# Minibinder mutants against a hemerythrin-like domain

The target is a hemerythrin-like domain-containing protein from Streptosporangiales, and the binder is a 77-residue minibinder.

Target sequence: MTDGQRLVAWGDELVKLHDGFRRDLAALRESRLEAADLRTHCLAFCDALHLHHEGEDGALFPHLGTEHPELAAALARLRAEHQVVARLMNEIRTCLAAGDGVRAELDRLATELEAHLDYEEEQLVPILNRMRTLPEGV

Starting binder sequence: SRRRRERFKKAVGDLKFQARMERLVEDVIEALRENGAPRMSPEEREELAARLVRERAPGDISIEIARRMTRIVLFRQ

Predicted complex (target, then binder):
Amino acid sequence: MTDGQRLVAWGDELVKLHDGFRRDLAALRESRLEAADLRTHCLAFCDALHLHHEGEDGALFPHLGTEHPELAAALARLRAEHQVVARLMNEIRTCLAAGDGVRAELDRLATELEAHLDYEEEQLVPILNRMRTLPEGV
Amino acid sequence: SRRRRERFKKAVGDLKFQARMERLVEDVIEALRENGAPRMSPEEREELAARLVRERAPGDISIEIARRMTRIVLFRQ
Repeated sequence: MTDGQRLVAWGDELVKLHDGFRRDLAALRESRLEAADLRTHCLAFCDALHLHHEGEDGALFPHLGTEHPELAAALARLRAEHQVVARLMNEIRTCLAAGDGVRAELDRLATELEAHLDYEEEQLVPILNRMRTLPEGV
Repeated sequence: SRRRRERFKKAVGDLKFQARMERLVEDVIEALRENGAPRMSPEEREELAARLVRERAPGDISIEIARRMTRIVLFRQ
């Protein structure tokens, strides 16, 4: 039996969010959706992933860089990988706007995103899990 | 310091928001299943999903975010 309150382990929360992106991208790659439905879901996925990376680049990574100078190289690589992912998502948006298929582009995104998420979790989750807070406190 | 605490709150605030939206999507998917969504027309399912997202989302969530959450619900279902 637990002690009655649970701390928020922010690394575990990051992994849960990342697993959602992994699941959604895999489903997009395997879908047999009509073109209009595929476009709608691909754009929603790309928008959600973009927002996630914006939050990391704008707030989480700056905080981690200040509190953990030893992460400087890892954070720089992660920011560079966000640019690669953003470029791939823009290629997907361009293909969808032209009415073209996106299978090759989704496969390239999956390869890059899976490696990116694995590296980010390897580097950040242990430190994020030391940032434990009660749910109502931060 | 006050500045450090404010930076920390911002850093985890995005994670909190995203985690809450993920839970909302999961909750709506389960509610759809409980209401017999597989037997509904696509249009009925979309309308119900949108209503459930609106009912369960925080009151200050934007229309654009609510629409995106509805699309994600329908895709994952």

The site is mostly helical: one stretch runs from Trp10 to Leu28 and another from Thr40 to Glu67, with a loop near the C-terminus (Met131 to Val138) at the edge. It mixes greasy side chains with charged ones, notably Arg23, Asp24 and Glu67. The starting binder meets it with its first and third helices. On helix 1, Arg4 and Arg7 pair with target Glu67, and Phe8 lies against His63 and the loop. On helix 3, Phe75 sits among Asp24, Ala27, Leu28, Leu33 and His41, beside Arg76.

The structures and the effects on binding described here are all computed, plausible guesses from a model rather than laboratory measurements. Each mutant is compared with the parent, the best design so far.

## 1. Arginine 76 to glutamine

Arg76, near the end of helix 3, forms a salt bridge with target Asp24, though it also sits close to the like-charged Arg23. The mutation keeps a polar side chain but removes the charge.

For arginine 76 to glutamine, the model expects binding to fall steeply. It cannot place the mutant reliably, so there are no new contacts to read. A likely reason is that neutral glutamine cannot replace the charge pairing with Asp24. The parent stays.

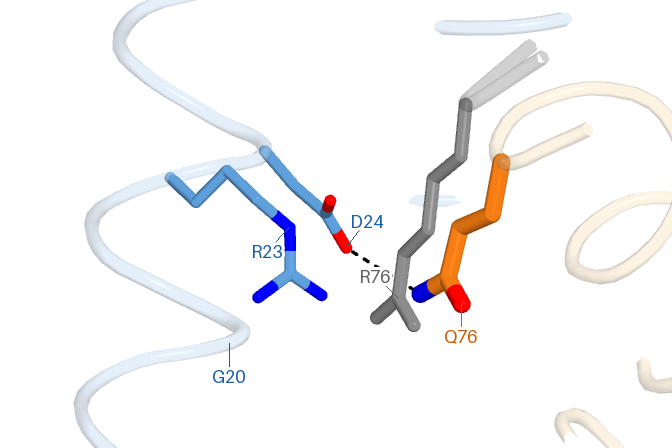
Arginine 76 to glutamine, with the old side chain gray, the new one orange and target Gly20, Arg23 and Asp24 blue. Each close-up shows one of several predicted models, with close polar atoms joined by dashes; the text goes by what most predictions agree on, which may be fewer bonds.

## 2. Arginine 76 to tyrosine

The same arginine, with the same Asp24 salt bridge, now becomes a large aromatic residue.

One would expect the tyrosine variant to bind the target much more weakly than the parent. Again the model offers no dependable placement. Tyrosine brings bulk but no positive charge, which probably leaves Asp24 without its partner. The parent stays.

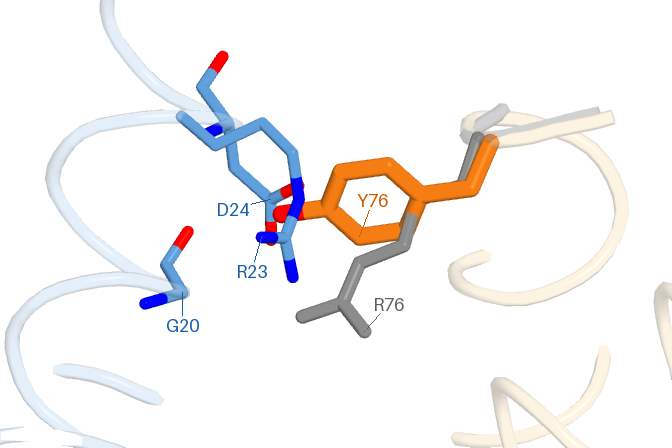
Arginine 76 to tyrosine, the mutant laid onto the parent's pose, near target Gly20, Arg23 and Asp24.

## 3. Phenylalanine 75 to asparagine

Phe75 lies on helix 3 against target Asp24, Ala27, Leu28, Leu33 and His41. Asparagine is smaller and polar.

Carrying asparagine 75, the binder is probably far weaker than the parent, by the model's prediction. The pose is too uncertain to show what asparagine touches. The likely problem is a polar group offered to a largely greasy patch. The parent stays.

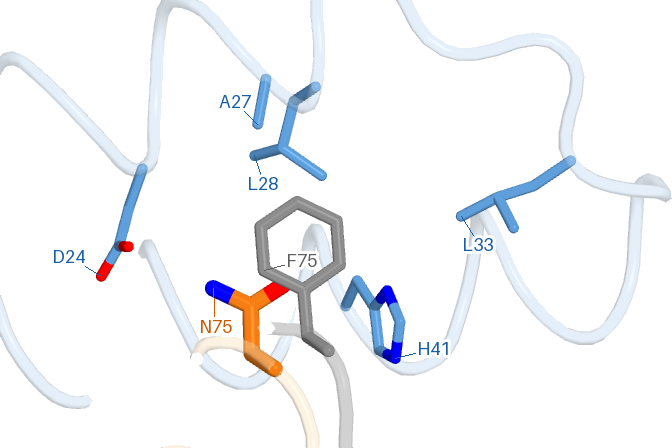
Phenylalanine 75 to asparagine, with target Asp24, Ala27, Leu28, Leu33 and His41.

## 4. Phenylalanine 75 to leucine

Here the same phenylalanine gives way to leucine, which is smaller but still greasy.

Following phenylalanine 75 to leucine, this binder is predicted to bind the target more strongly. Leu75 keeps Asp24, Ala27, Leu28 and His41 and gives up only Leu33. Elsewhere, binder Phe8 reaches Trp10, Arg23 pairs with target Glu13 and Arg68 meets Ala48, while Arg71 loses Thr40. Leucine may simply fill this patch with less bulk. This mutant becomes the parent.

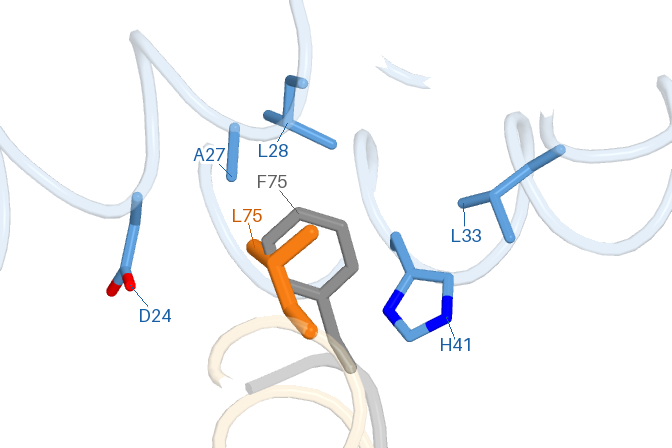
Phenylalanine 75 to leucine, with target Asp24, Ala27, Leu28, Leu33 and His41.

## 5. Arginine 71 to proline

Arg71, on helix 3, lies against target His41 and Ala44, and its backbone hydrogen-bonds to His41.

Relative to the parent, arginine 71 to proline is predicted to weaken the association with the target severely. Yet Pro71 keeps those contacts and adds Thr40. The losses are on helix 1: Arg7's hydrogen bond to His63, Phe8's contact with Trp10 and Leu15's with Leu14. The local contacts do not explain the fall; proline's well-known tendency to disrupt helices might. The parent stays.

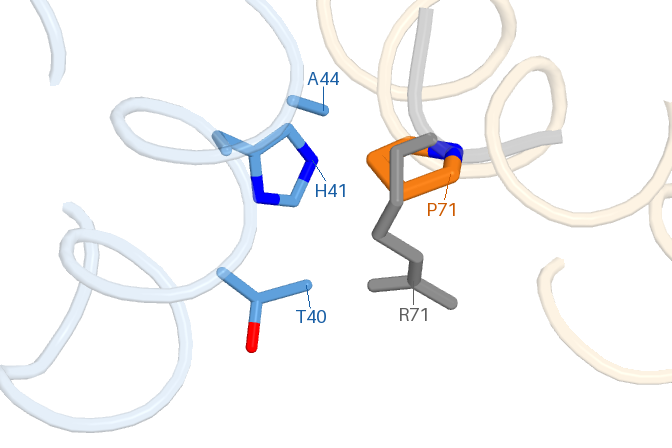
Arginine 71 to proline, with target Thr40, His41 and Ala44.

## 6. Glutamate 22 to arginine

Glu22, on helix 1, comes near target Lys16, Gly20 and Arg23 but makes no firm contact with them. The mutation reverses its charge.

Per the model, glutamate 22 to arginine appears to boost binding by a large margin. Arg22 rests on Leu17 and Gly20 and forms a salt bridge with Asp24. Binder Ala11 and Leu15 also gain contacts, with Ala59 and Leu60, although Arg7 loses its polar links to His63 and Glu67 and Phe8 loses Trp10. The new pairing of opposite charges at Asp24 is the likeliest source of the gain. This mutant becomes the parent.

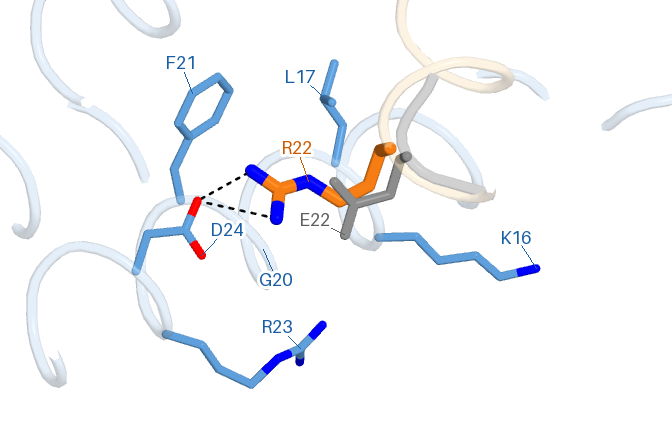
Glutamate 22 to arginine, with target Lys16, Leu17, Gly20, Phe21, Arg23 and Asp24.

## 7. Leucine 75 to isoleucine

Leu75 touches target Asp24, Ala27, Leu28 and His41. Isoleucine has the same atoms, branched differently.

For leucine 75 to isoleucine, the model expects binding to hold. Ile75 touches the same four residues, which fits two greasy side chains of equal size. With no predicted gain, the parent stays.

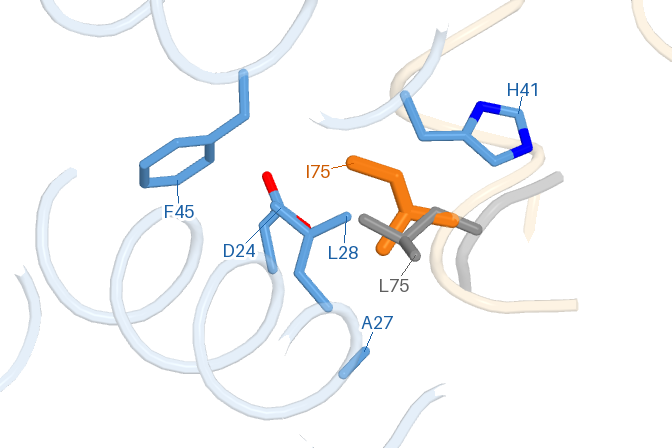
Leucine 75 to isoleucine, with target Asp24, Ala27, Leu28, His41 and Phe45.

## 8. Leucine 75 to glutamate

At the same position, and against the same four residues, the mutation introduces a negative charge.

One would expect the glutamate variant to bind the target far more weakly than the parent. No trustworthy placement emerges. An acid here would probably sit badly with the greasy neighbors and with the like charge of Asp24. The parent stays.

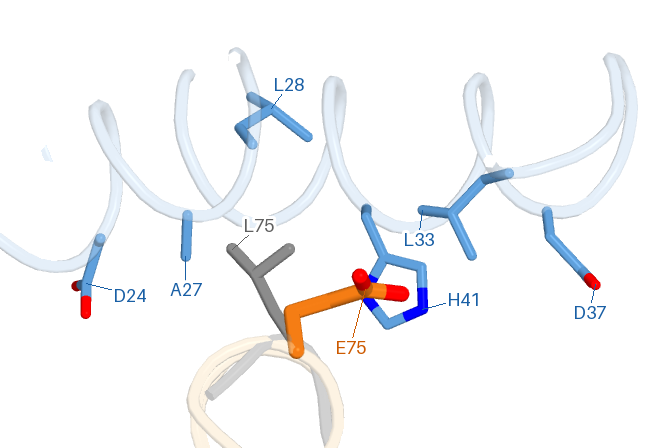
Leucine 75 to glutamate, the mutant laid onto the parent's pose, near target Asp24, Ala27, Leu28, Leu33, Asp37 and His41.

## 9. Arginine 71 to glutamine, isoleucine 72 to leucine

These neighbors sit on helix 3. Arg71 touches target Thr40 and Ala44 and has its backbone hydrogen bond to His41; Ile72 touches Ala44.

Carrying both mutations, the binder is predicted to be a stronger one than the parent. Gln71 keeps Thr40 and the backbone hydrogen bond, while Leu72 holds Ala44 and adds Phe45. On helix 1, Lys10 gains a hydrogen bond to the backbone of Gly58 and Asp14 meets Gly55; Arg7 trades His63 for Thr66, and Ala11 loses Ala59. Leucine's added greasy contact may help, but the two mutations cannot be separated. This mutant becomes the parent.

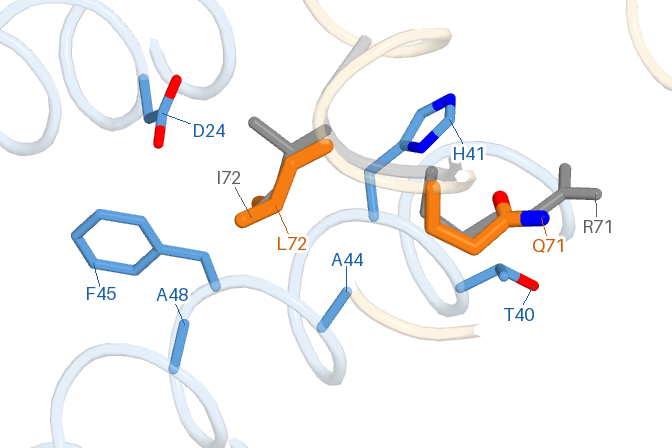
Arginine 71 to glutamine and isoleucine 72 to leucine, with target Asp24, Thr40, His41, Ala44, Phe45 and Ala48.

## 10. Phenylalanine 8 to histidine, leucine 75 to aspartate

Phe8, on helix 1, touches target His63 and Thr133. Leu75 holds its patch around Asp24, Ala27, Leu28 and His41.

Following this pair of mutations, the binder is predicted to bind the target much more weakly. Neither new side chain is placed with confidence. An acid at 75 again puts charge in a greasy patch, as glutamate did, but histidine's share is unknown. The parent stays.

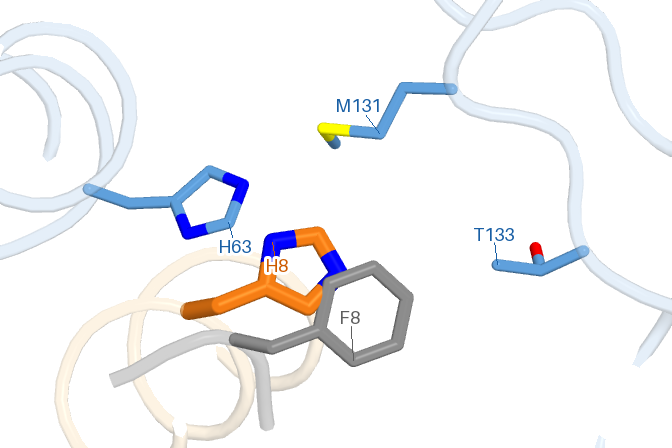
Phenylalanine 8 to histidine, the mutant laid onto the parent's pose, near target His63, Met131 and Thr133.

## 11. Arginine 22 to lysine, leucine 75 to lysine

Arg22 touches target Leu17 and Gly20 and pairs with Asp24; Leu75 keeps its four contacts. Both become lysine.

Relative to the parent, the double mutation is predicted to weaken the association with the target greatly. The model settles on no clear pose. Lysine 22 keeps its positive charge, so the charged group at 75 is the more obvious suspect, though nothing here isolates it. The parent stays.

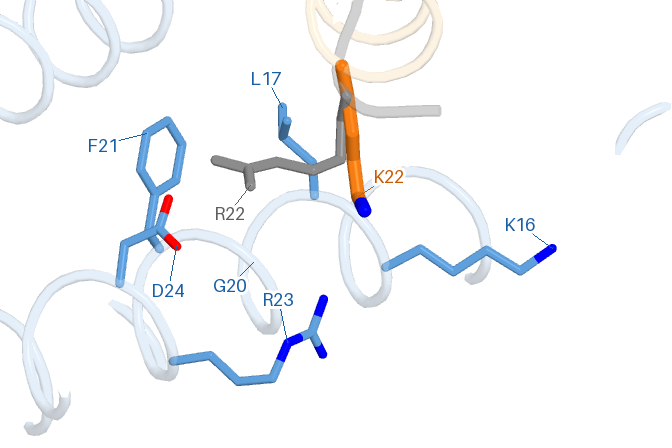
Arginine 22 to lysine, with target Lys16, Leu17, Gly20, Phe21, Arg23 and Asp24.

## 12. Lysine 16 to leucine, glutamate 26 to glutamine

Both residues are on helix 1. Lys16 lies against target Trp10, and Glu26 forms a salt bridge with Arg23.

Per the model, the pair appears to compromise binding badly. Leu16 still touches Trp10, but Gln26 has no lasting contact. Val12 gains Trp10, Leu15 swaps Leu60 for Leu14, Arg22 touches Lys16, and the contacts of Lys10 with Gly58 and Asp14 with Gly55 disappear. Losing the charge pairing with Arg23 may contribute. The parent stays.

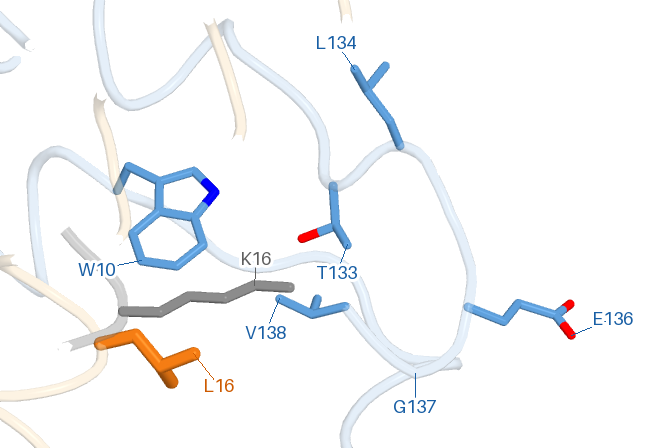
Lysine 16 to leucine, with target Trp10, Thr133, Leu134, Glu136, Gly137 and Val138.

## 13. Alanine 11 to glutamate, valine 12 to threonine

On helix 1, Ala11 touches target Leu60 and His63, and Val12 touches Thr133.

For this pair, the model expects binding to fall sharply. Glu11 only grazes Ala59, and Thr12 only grazes Leu51. Arg4 loses its contact and salt bridge with Glu67, and Arg7 loses Thr66, while Arg22 gains Lys16. A larger, charged residue in place of alanine probably suits the space near Leu60 poorly, but threonine may share the blame. The parent stays.

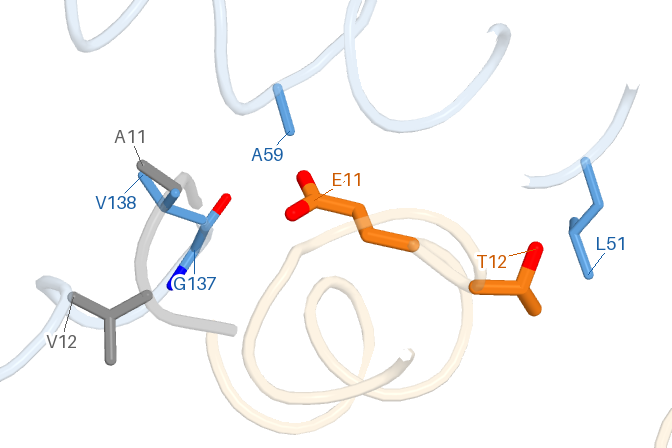
Alanine 11 to glutamate and valine 12 to threonine, the old binder laid onto the new pose, near target Leu51, Ala59, Gly137 and Val138.

## 14. Leucine 72 to phenylalanine

Leu72, on helix 3, touches target Ala44 and Phe45. Phenylalanine is greasy too, but larger.

One would expect the phenylalanine variant to bind the target far more weakly than the parent. Phe72 leaves both residues for Asp24. Arg22 loses Gly20 and its salt bridge with Asp24, pairing with Glu13 instead and nearing Lys16; Phe8 loses Thr133, and binder Phe17 gains Leu51. The aromatic ring is probably too bulky for leucine's place. The parent stays.

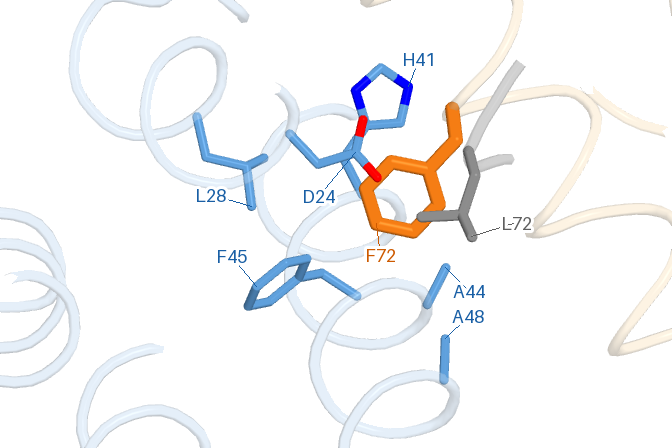
Leucine 72 to phenylalanine, with target Asp24, Leu28, His41, Ala44, Phe45 and Ala48.

## 15. Leucine 75 to valine

Leu75 again touches Asp24, Ala27, Leu28 and His41. Valine is greasy but shorter.

Carrying valine 75, the binder is predicted to be weaker than the parent. Val75 loses Ala27. Phe8's contact with Thr133, Gln71's backbone hydrogen bond to His41 and Leu72's contact with Ala44 go too. Valine's smaller size probably leaves the patch less well filled. The parent stays.

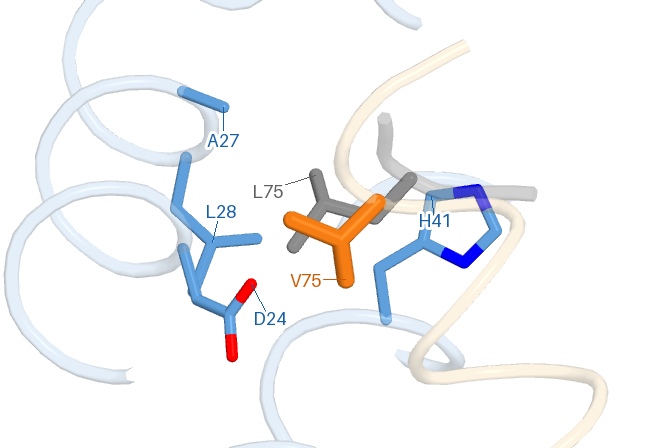
Leucine 75 to valine, with target Asp24, Ala27, Leu28 and His41.

## 16. Glutamate 26 to aspartate, leucine 72 to lysine

Glu26 pairs with target Arg23, and Leu72 touches Ala44 and Phe45.

Following these mutations, the binder is predicted to bind the target much more weakly. Asp26, one carbon shorter, makes no lasting contact. Lys72 gives up both greasy contacts for a salt bridge with Asp24. Arg7 regains its polar links to His63 and Glu67 but loses Thr66; Phe8 trades His63 for Trp10, and Arg4 no longer lies against Glu67. The lost contacts at 26 and 72 may both matter. The parent stays.

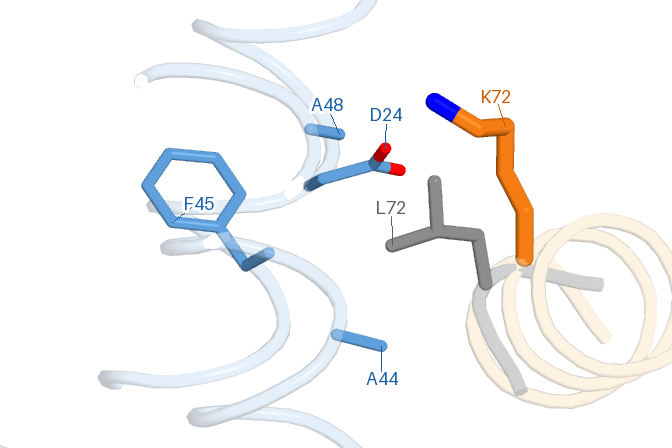
Leucine 72 to lysine, with target Asp24, Ala44, Phe45 and Ala48.

## 17. Arginine 22 to histidine, glutamine 71 to leucine

Arg22 touches target Leu17 and Gly20 and pairs with Asp24. Gln71 touches Thr40, with its backbone bonded to His41.

Relative to the parent, this pair is predicted to weaken the association with the target. His22 touches Lys16 and Leu17 and hydrogen-bonds to the backbone of Lys16, but the Asp24 salt bridge is gone. Leu71 keeps its backbone bond and adds His41 and Ala44, while Leu72 loses Ala44. The missing charge pairing is a plausible cause, though not an isolated one. The parent stays.

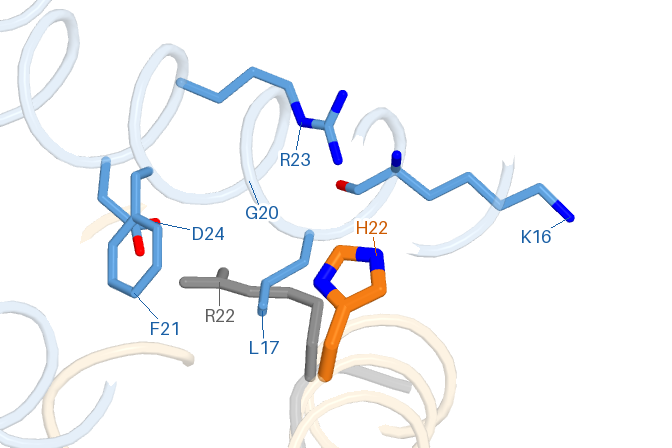
Arginine 22 to histidine, with target Lys16, Leu17, Gly20, Phe21, Arg23 and Asp24.

## 18. Phenylalanine 8 to leucine, arginine 76 to glutamate

Phe8 touches target His63 and Thr133. Arg76 pairs with Asp24 while lying against Arg23.

Per the model, the pair appears to compromise binding severely. Leu8 keeps His63 and swaps Thr133 for Met131. Glu76 pairs with Arg23 and hydrogen-bonds to the backbone of Asp24, but its charge now sits near that of Asp24. Arg7 regains Glu67 and Leu72 touches Asp24, while Gln18 loses His52, Arg22 loses Leu17 and comes close to Arg23, and Glu26 loses its Arg23 salt bridge. Reversing the charge beside Asp24 is probably costly, though leucine 8 may add to the loss. The parent stays.

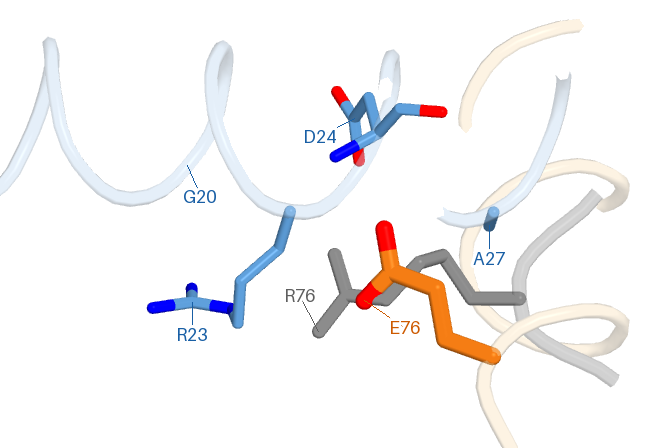
Arginine 76 to glutamate, with target Gly20, Arg23, Asp24 and Ala27.

## The final design

The best design is the mutant from section 9. It carries glutamate 22 to arginine, arginine 71 to glutamine, isoleucine 72 to leucine and phenylalanine 75 to leucine, and is predicted to bind far more strongly than the starting design.

Final binder sequence: SRRRRERFKKAVGDLKFQARMRRLVEDVIEALRENGAPRMSPEEREELAARLVRERAPGDISIEIARRMTQLVLLRQ

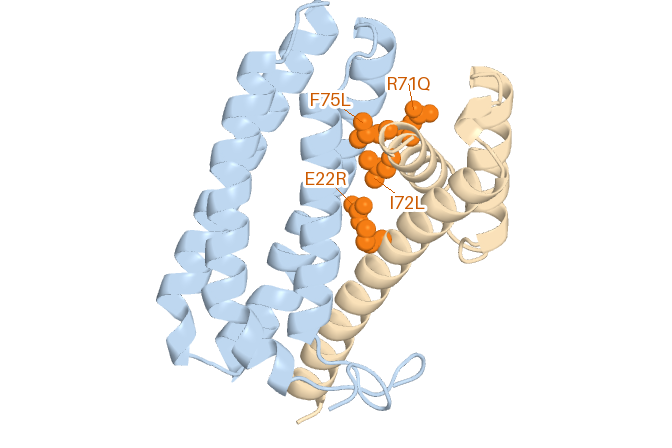
The whole final complex, target pale blue and binder pale orange, with the side chains that differ from the start as orange spheres.

## What this target wants from a binder

The predictions favor a binder that meets Asp24 with positive charge. Arginine at 22 brings a large expected gain, and arginine at 76 looks hard to replace: glutamine and tyrosine each fail alone, and glutamate fails alongside another mutation.

Beside them, position 75 wants a mid-sized greasy side chain. Leucine and isoleucine look equivalent, phenylalanine and valine weaker, and asparagine and glutamate much worse. Aspartate and lysine also do badly, but only in combination.

Position 72 favors leucine, lying against Ala44 and Phe45. Phenylalanine is predicted to be far worse, and lysine fails in a pair. At 71, glutamine belongs to a favorable pair, while proline is best avoided.

On helix 1, the predictions favor keeping Phe8 against His63, small, greasy Ala11 and Val12, and Glu26 paired with Arg23. These lessons are tentative, because every mutation there was tested with a partner. Overall, the model favors matching charges at Asp24 and Arg23, filling the greasy patches without excess bulk, and keeping charge out of them.